# Side-chain swaps in a minibinder against a Verrucomicrobiales nucleic acid-binding protein

The binder covers a surface of helices and loops on a nucleic acid-binding protein from Verrucomicrobiales. A lysine-bearing loop lies toward one end, nonpolar residues in the middle, and acidic side chains and a tyrosine toward the other end.

Target sequence: MFILDTNHLRELTDGTVLGEKLRQRILASKTGVVTSIISADESLRGWLALIARAASPERESEAYSRLNETISILGDLVRLPYDLDAAARFQSFRKAGVRIGSKDLKIACIALEYDATVLTRNTRDFAVVPGLKMENWLD

Starting binder, 81 residues in three helices: GLEDMTDEELEKELEKMSDEALQKLLRKLQDKVRKLREGASANLNKTPQEKRDKKLSRKYIAVIAQVKAELARRKAARKAQ

Computed backbone of the complex, before any changes:
Amino acid sequence: MFILDTNHLRELTDGTVLGEKLRQRILASKTGVVTSIISADESLRGWLALIARAASPERESEAYSRLNETISILGDLVRLPYDLDAAARFQSFRKAGVRIGSKDLKIACIALEYDATVLTRNTRDFAVVPGLKMENWLD
Amino acid sequence: GLEDMTDEELEKELEKMSDEALQKLLRKLQDKVRKLREGASANLNKTPQEKRDKKLSRKYIAVIAQVKAELARRKAARKAQ
Repeated sequence: MFILDTNHLRELTDGTVLGEKLRQRILASKTGVVTSIISADESLRGWLALIARAASPERESEAYSRLNETISILGDLVRLPYDLDAAARFQSFRKAGVRIGSKDLKIACIALEYDATVLTRNTRDFAVVPGLKMENWLD
Repeated sequence: GLEDMTDEELEKELEKMSDEALQKLLRKLQDKVRKLREGASANLNKTPQEKRDKKLSRKYIAVIAQVKAELARRKAARKAQ
């Protein structure tokens, strides 16, 4: 199982050239590709912030259209939960001094609960998490 | 069952199924996962049965991801026609 980090998910939802290549690689994958509720939360918050700052009716309409596309993509993906087992692992890593951003650590904890490989460009940052498997599908 | 197959074996089995059969399978698996979660304790001291149920739920989620991948591949193939 592969789990998209927030940046991989963002490339898909933004429809970039890299995002289209990633989409084709996901379609060709024999292993299931999922995301997390953590990355879904971050993606939706990003669009809501852009809508709130839209400077024109045209920009606002476009931003809502992109939000709607993002919701559709998220609906097509399995979104793994941040459950009590993941939360317990998070607290254990914090107590052990694992230093990475809190949202990335939550994604890593979810991945470990599912024995999933995290898809990330930030392999160095994630490497501090014991036992975590990771790959980069954007580079 | 399907939850014990390799990714390659599962992909081959899903390719044989109709769209209707895949959608029915998807709903069935989602219902199984929901029922396993409804039975789960709210604390971290799990019984052996609760640990098995959680492991089984994770296996079903892996199959759900593959069913959704197969449906997505079919949708993309129809759009390319």

Nothing here was measured: all structures and effects on binding are computed predictions. Each trial makes swaps in the parent, the best binder so far, and is compared with it.

## Trial 1

Swapping lysine 46 to isoleucine, alanine 72 to aspartate and alanine 76 to leucine is predicted to diminish binding. In the binder's loop, position 46 loses its salt bridge to target Asp85. On helix 3, Leu76 packs against target Leu27, which Asp72 only grazes. The lost charge pair may outweigh the added packing, but the effects cannot be separated.

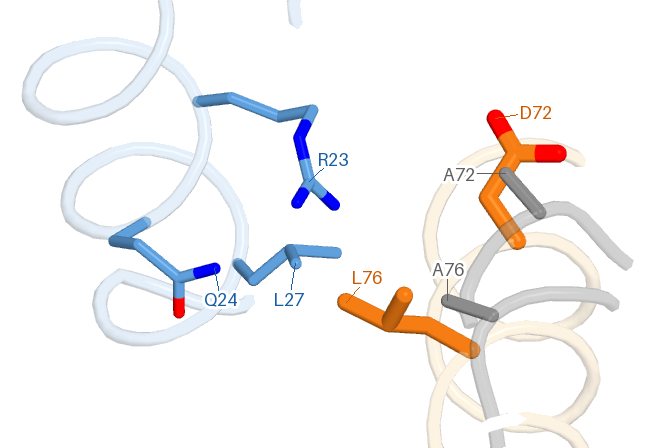
Alanine 72 to aspartate and alanine 76 to leucine near target Arg23, Gln24 and Leu27, with old side chains gray, new ones orange and target residues blue. Dashes in these pictures mark polar contacts in a single prediction; the text follows the consensus of the predictions, so the two can differ.

## Trial 2

With glutamine 66 to glycine, predicted affinity falls. The glutamine, on helix 3, brushes target Lys30, Thr31 and Gly32, whereas glycine makes no lasting contact. Binder Arg58 and Arg73 each lose a hydrogen bond to the target backbone, perhaps because glycine loosens their helix.

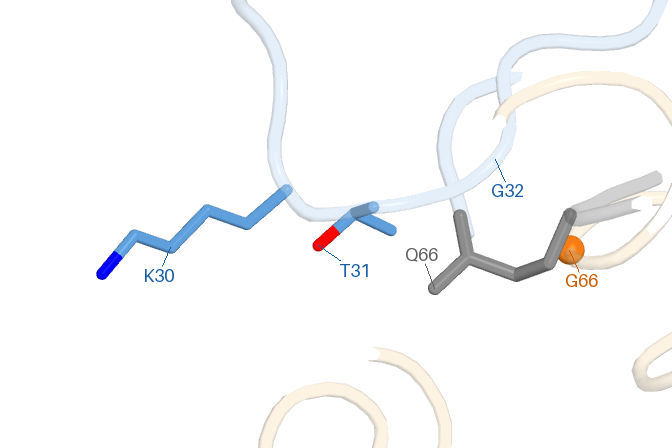
Glutamine 66 to glycine, beside target Lys30, Thr31 and Gly32.

## Trial 3

Isoleucine 64 to threonine is expected to reduce affinity. Threonine packs more closely on target Val78, but brings a hydroxyl to a nonpolar neighbor. Binder Lys68 also approaches target Arg79, and repulsion between these positive charges may contribute.

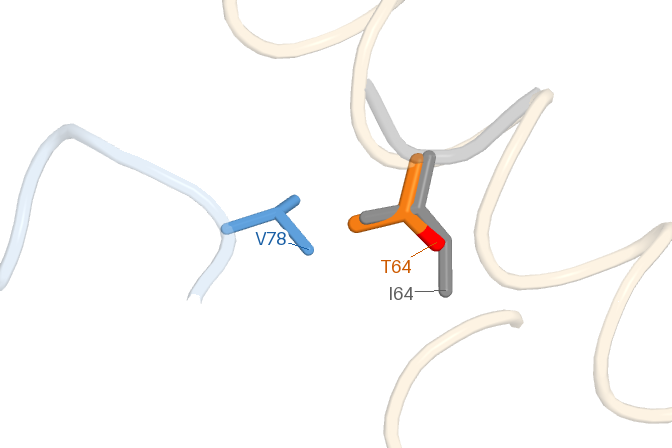
Isoleucine 64 to threonine, with target Val78.

## Trial 4

Glutamate 11 to glutamine leaves predicted affinity about the same. This helix 1 residue still rests against target Lys30 but no longer forms a salt bridge, suggesting that the charge pair adds little. The parent is retained.

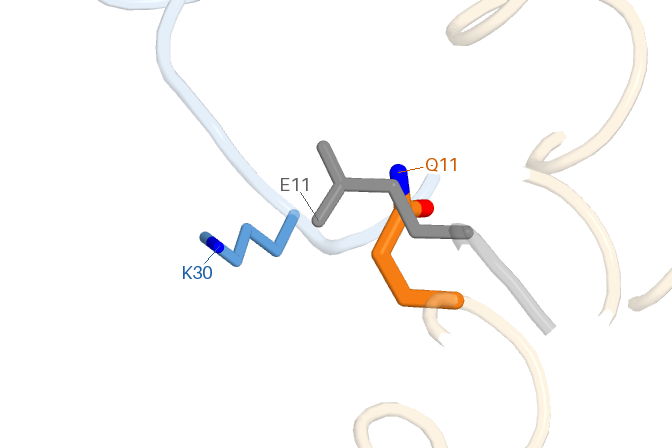
Glutamate 11 to glutamine, with target Lys30.

## Trial 5

After alanine 65 to methionine, predicted affinity decreases sharply. The alanine faces target Gly32, Val34 and Val78 from helix 3, touching them lightly. The variant cannot be placed reliably on the target, probably because the gap is too shallow for methionine.

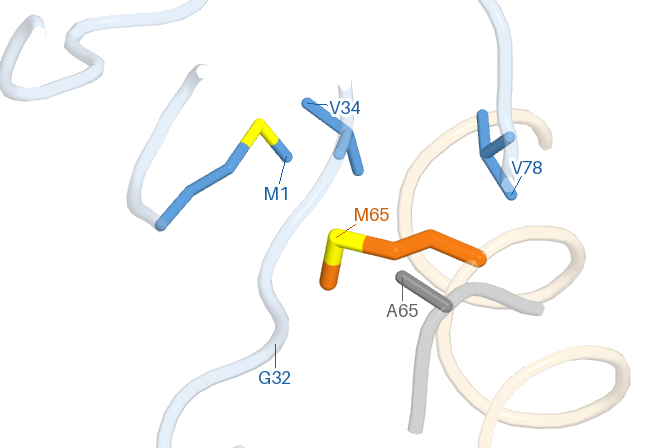
Alanine 65 to methionine, among target Met1, Gly32, Val34 and Val78.

## Trial 6

Isoleucine 61 to valine is predicted to boost binding. Both side chains pack against target Tyr114, and binder Arg37, on helix 2, now hydrogen-bonds to that tyrosine. Removing a carbon from helix 3 may let the binder settle more favorably while keeping the nonpolar contact. This variant becomes the parent.

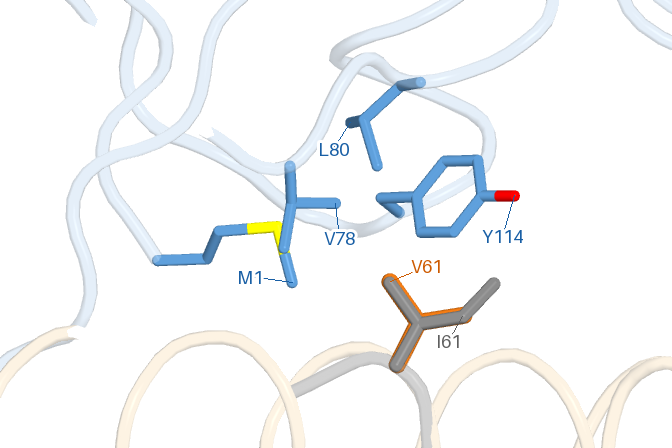
Isoleucine 61 to valine, with target Met1, Val78, Leu80 and Tyr114.

## Trial 7

With glutamate 11 to glutamine, aspartate 19 to threonine and lysine 46 to tyrosine, predicted affinity rises. Tyr46 replaces the salt bridge to target Asp85 with a hydrogen bond and packing. Gln11 gives up its salt bridge to target Lys30, and position 19 has no stable target contact either way. Binder Ala65 now packs on target Gly32, and binder Lys68 hydrogen-bonds to the backbone of target Asp76. Tyrosine is a plausible contributor but is not tested alone. All three swaps carry forward.

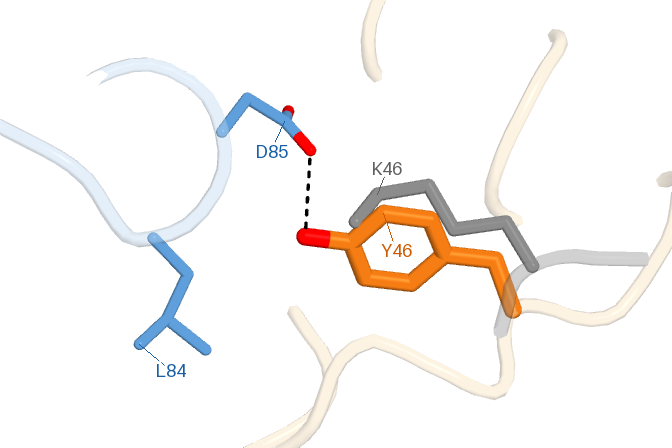
Lysine 46 to tyrosine, with target Leu84 and Asp85.

## Trial 8

Predicted affinity is essentially unchanged by asparagine 43 to threonine. Both small polar residues merely skim target Leu84 from the binder's loop, so little seems to depend on the choice. Asparagine stays.

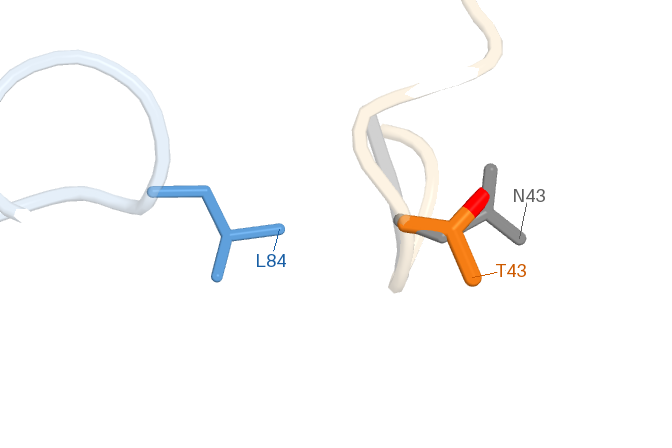
Asparagine 43 to threonine, beside target Leu84.

## Trial 9

Arginine 37 to tyrosine is expected to reduce affinity greatly. The arginine lies against target Pro81 and hydrogen-bonds to target Tyr114; the variant has no dependable binding arrangement. A rigid ring may not fit where the flexible arginine does.

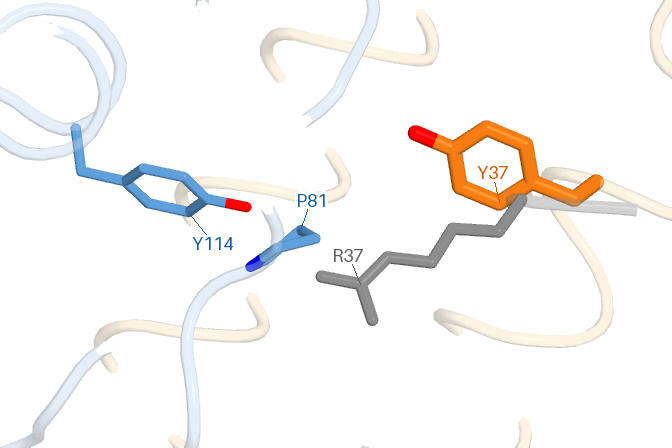
Arginine 37 to tyrosine, overlaid on the parent's pose, with target Pro81 and Tyr114.

## Trial 10

Together, aspartate 7 to glutamate, arginine 37 to isoleucine and arginine 73 to tyrosine have little effect on predicted affinity. Position 7 shifts its hydrogen bond from target Thr31 to the backbone of target Met1, while Ile37 loses the arginine's contacts. Tyr73 leaves target Leu27 and Ser29 for target Lys30, which also gains packing from binder Ala69 and a salt bridge from binder Glu70. Gains may offset losses, but Arg37 appears replaceable in this combination. None of these swaps is kept.

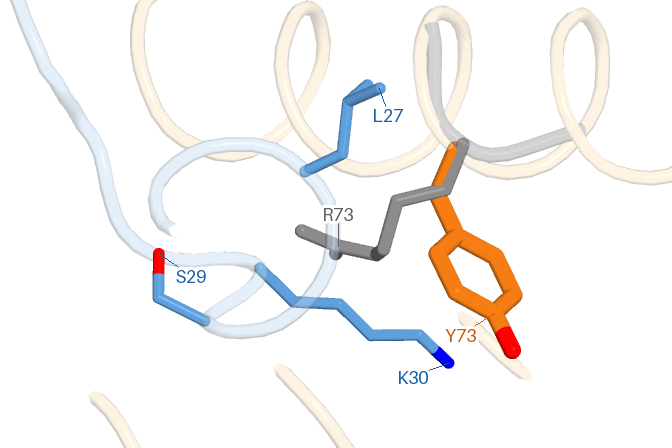
Arginine 73 to tyrosine, with target Leu27, Ser29 and Lys30.

## Trial 11

For arginine 73 to glutamate, predicted affinity holds steady. This helix 3 position trades packing on target Leu27 and a hydrogen bond to the backbone of target Ser29 for packing on target Lys30. No salt bridge forms despite the opposite charges, and the parent stands.

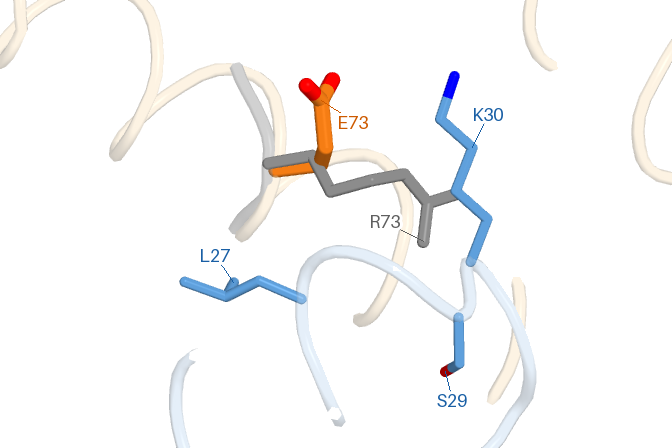
Arginine 73 to glutamate, with target Leu27, Ser29 and Lys30.

## Trial 12

Predicted affinity is much lower with glutamate 15 to aspartate, arginine 58 to glutamate and alanine 65 to leucine. No reliable complex emerges. In the parent, Glu15 has no persistent target contact, whereas Arg58 engages target Asp85, Glu113 and Tyr114. Glutamate at 58 could repel the acidic pair, and leucine could crowd target Gly32; either might be responsible.

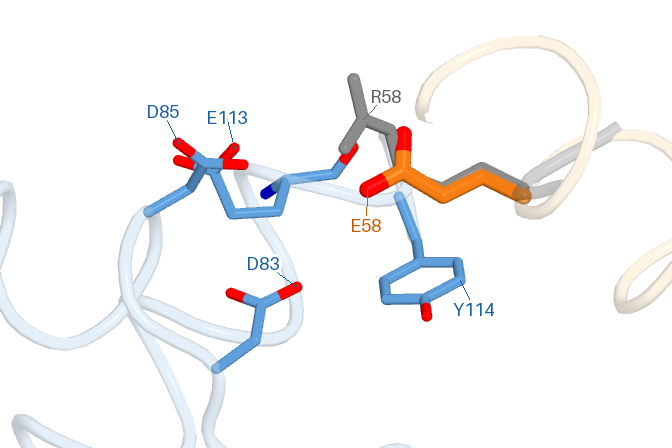
Arginine 58 to glutamate, overlaid on the parent's pose, with target Asp83, Asp85, Glu113 and Tyr114.

## Trial 13

Arginine 58 to leucine is expected to leave affinity roughly unchanged. Leucine keeps the packing on target Tyr114 but loses the salt bridge to target Asp85 and the contacts with target Glu113. Binder Lys54 picks up a salt bridge to that glutamate, possibly compensating. Positive charge at 58 thus seems optional, although arginine is retained.

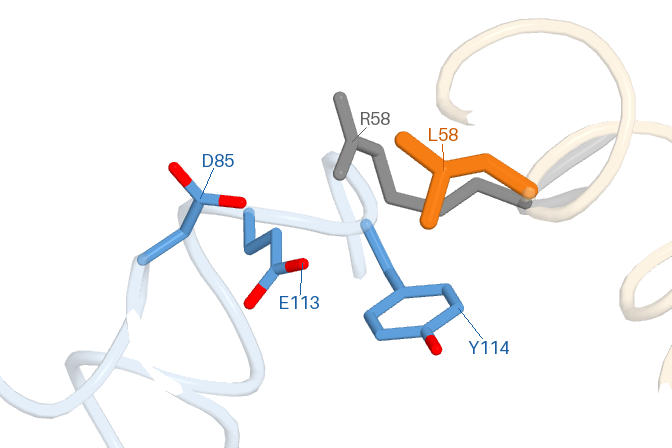
Arginine 58 to leucine, with target Asp85, Glu113 and Tyr114.

## Trial 14

Combining glutamine 11 to glutamate, arginine 58 to glutamate and alanine 65 to valine is predicted to diminish binding severely. The binder's placement becomes uncertain. Earlier parents accommodate Glu11, so the likelier causes are negative charge near target Asp85 and Glu113, a branched side chain against target Gly32, or both.

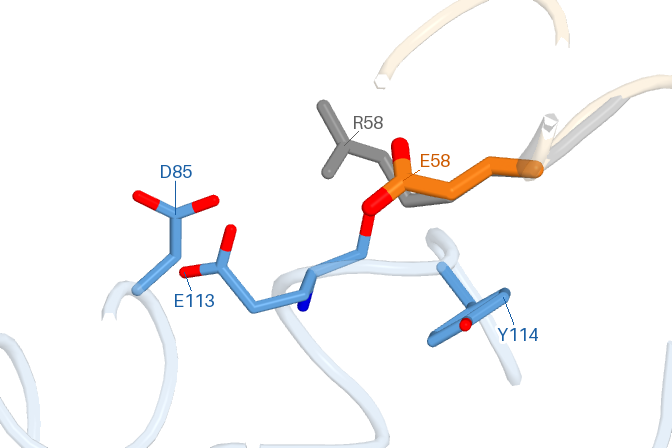
Arginine 58 to glutamate, overlaid on the parent's pose, with target Asp85, Glu113 and Tyr114.

## Trial 15

With arginine 73 to phenylalanine, predicted affinity increases. The ring leaves the arginine's partners, target Leu27 and Ser29, to lie against target Lys30, whose hydrocarbon stem may suit it. Binder Ala69 also packs on that lysine and binder Glu70 forms a salt bridge with it, while binder Asp7 and Gln66 lose hydrogen bonds. Tyrosine gives similar contacts in trial 10 without a net gain, though accompanying swaps cloud the comparison. Phe73 joins the parent.

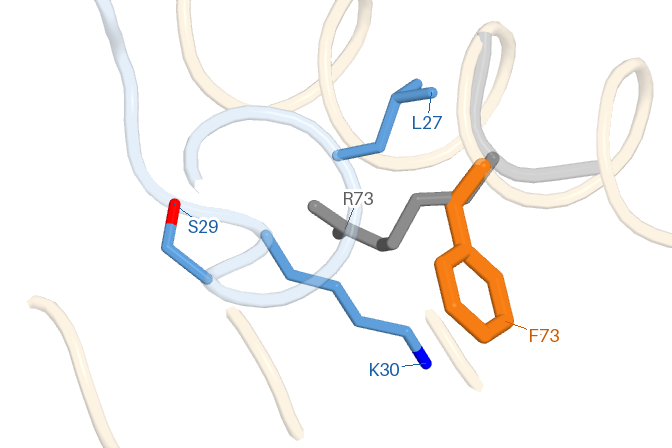
Arginine 73 to phenylalanine, with target Leu27, Ser29 and Lys30.

## Trial 16

Lysine 68 to tyrosine is expected to reduce affinity. The ring spreads from helix 3 over target Asp76, Leu77 and Val78, but the hydrogen bond to the aspartate's backbone disappears. Broader packing apparently does not repay that loss.

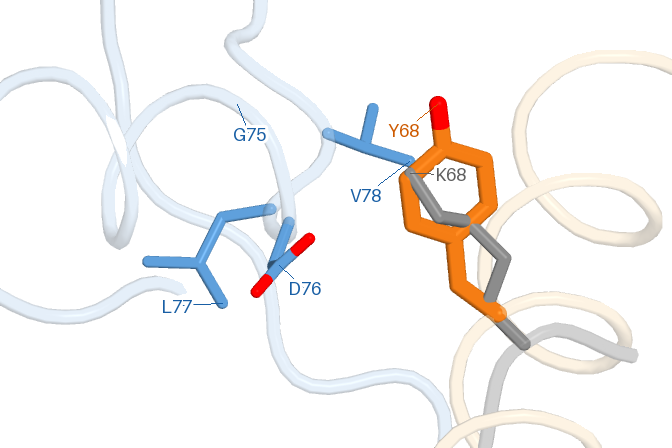
Lysine 68 to tyrosine, with target Gly75, Asp76, Leu77 and Val78.

## Trial 17

Predicted affinity is lower for alanine 72 to valine. Contact with target Leu27 remains marginal, while binder Ala69 and Glu70 lose their hold on target Lys30. The branched side chain may shift this end of helix 3.

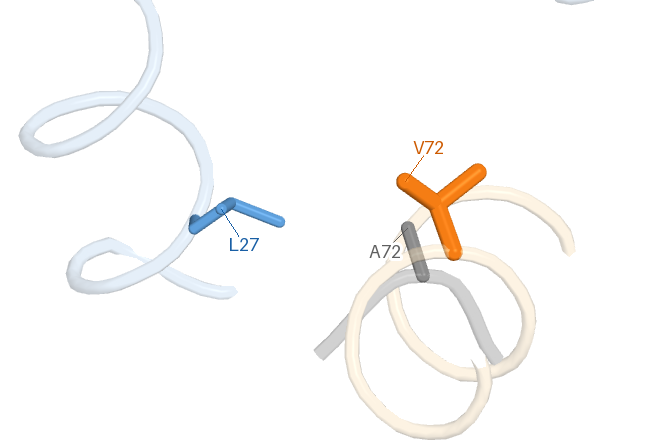
Alanine 72 to valine, beside target Leu27.

## Trial 18

On swapping alanine 65 to glycine, predicted affinity falls. Packing on target Gly32 fades to a light touch, although binder Lys68 gains contact with target Val78. Alanine's methyl group probably fills the shallow gap and also steadies the helix.

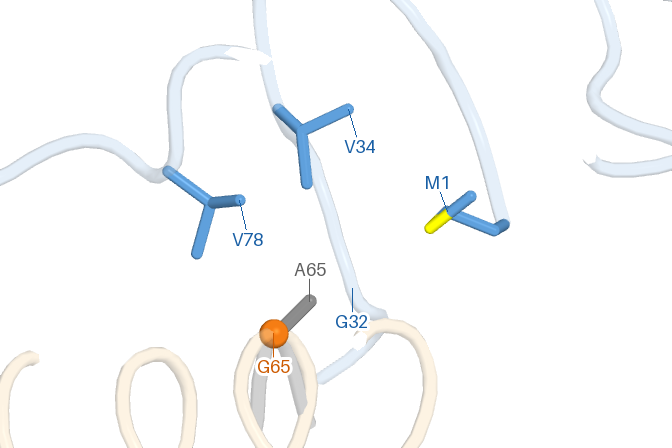
Alanine 65 to glycine, among target Met1, Gly32, Val34 and Val78.

## The final design and what the target favors

The best design comes from trial 15 and carries Gln11, Thr19, Tyr46, Val61 and Phe73. Its predicted affinity is much higher than the starting binder's, and its interface is modelled with confidence.

Final sequence: GLEDMTDEELQKELEKMSTEALQKLLRKLQDKVRKLREGASANLNYTPQEKRDKKLSRKYVAVIAQVKAELAFRKAARKAQ

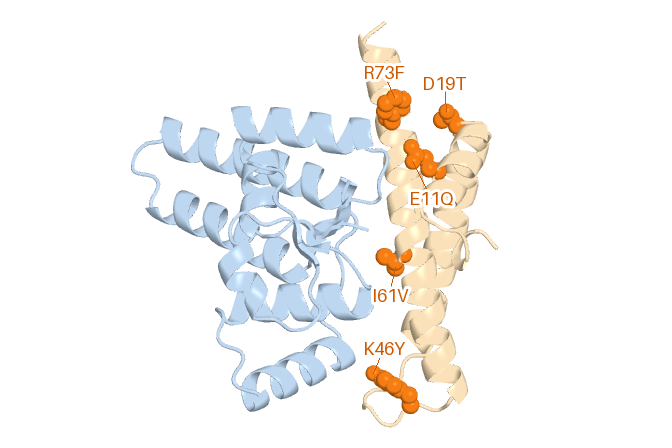
The final complex, with the target pale blue, the binder pale orange and side chains that differ from the start as orange spheres.

The predictions favor a close fit along binder helix 3: valine at 61 against target Tyr114, alanine at 65 against target Gly32, and lysine at 68 reaching the backbone of target Asp76. Around target Lys30, they favor phenylalanine at 73, supported by binder Ala69 and Glu70, with alanine kept at 72.

The target's acidic patch of Asp83, Asp85 and Glu113 is met by binder Lys54, Arg58 and Tyr46, although leucine serves comparably at 58 and the tyrosine's benefit is not isolated. Binder Leu44 covers target Leu84 and Ala88, while binder Arg37 spans target Pro81 and Tyr114.

The predictions argue most strongly against methionine at 65 and tyrosine at 37. They also disfavor glycine at 65 or 66, threonine at 64, tyrosine at 68 and valine at 72. Glutamate at 58 and leucine or valine at 65 warrant caution, though they are tested only in combination.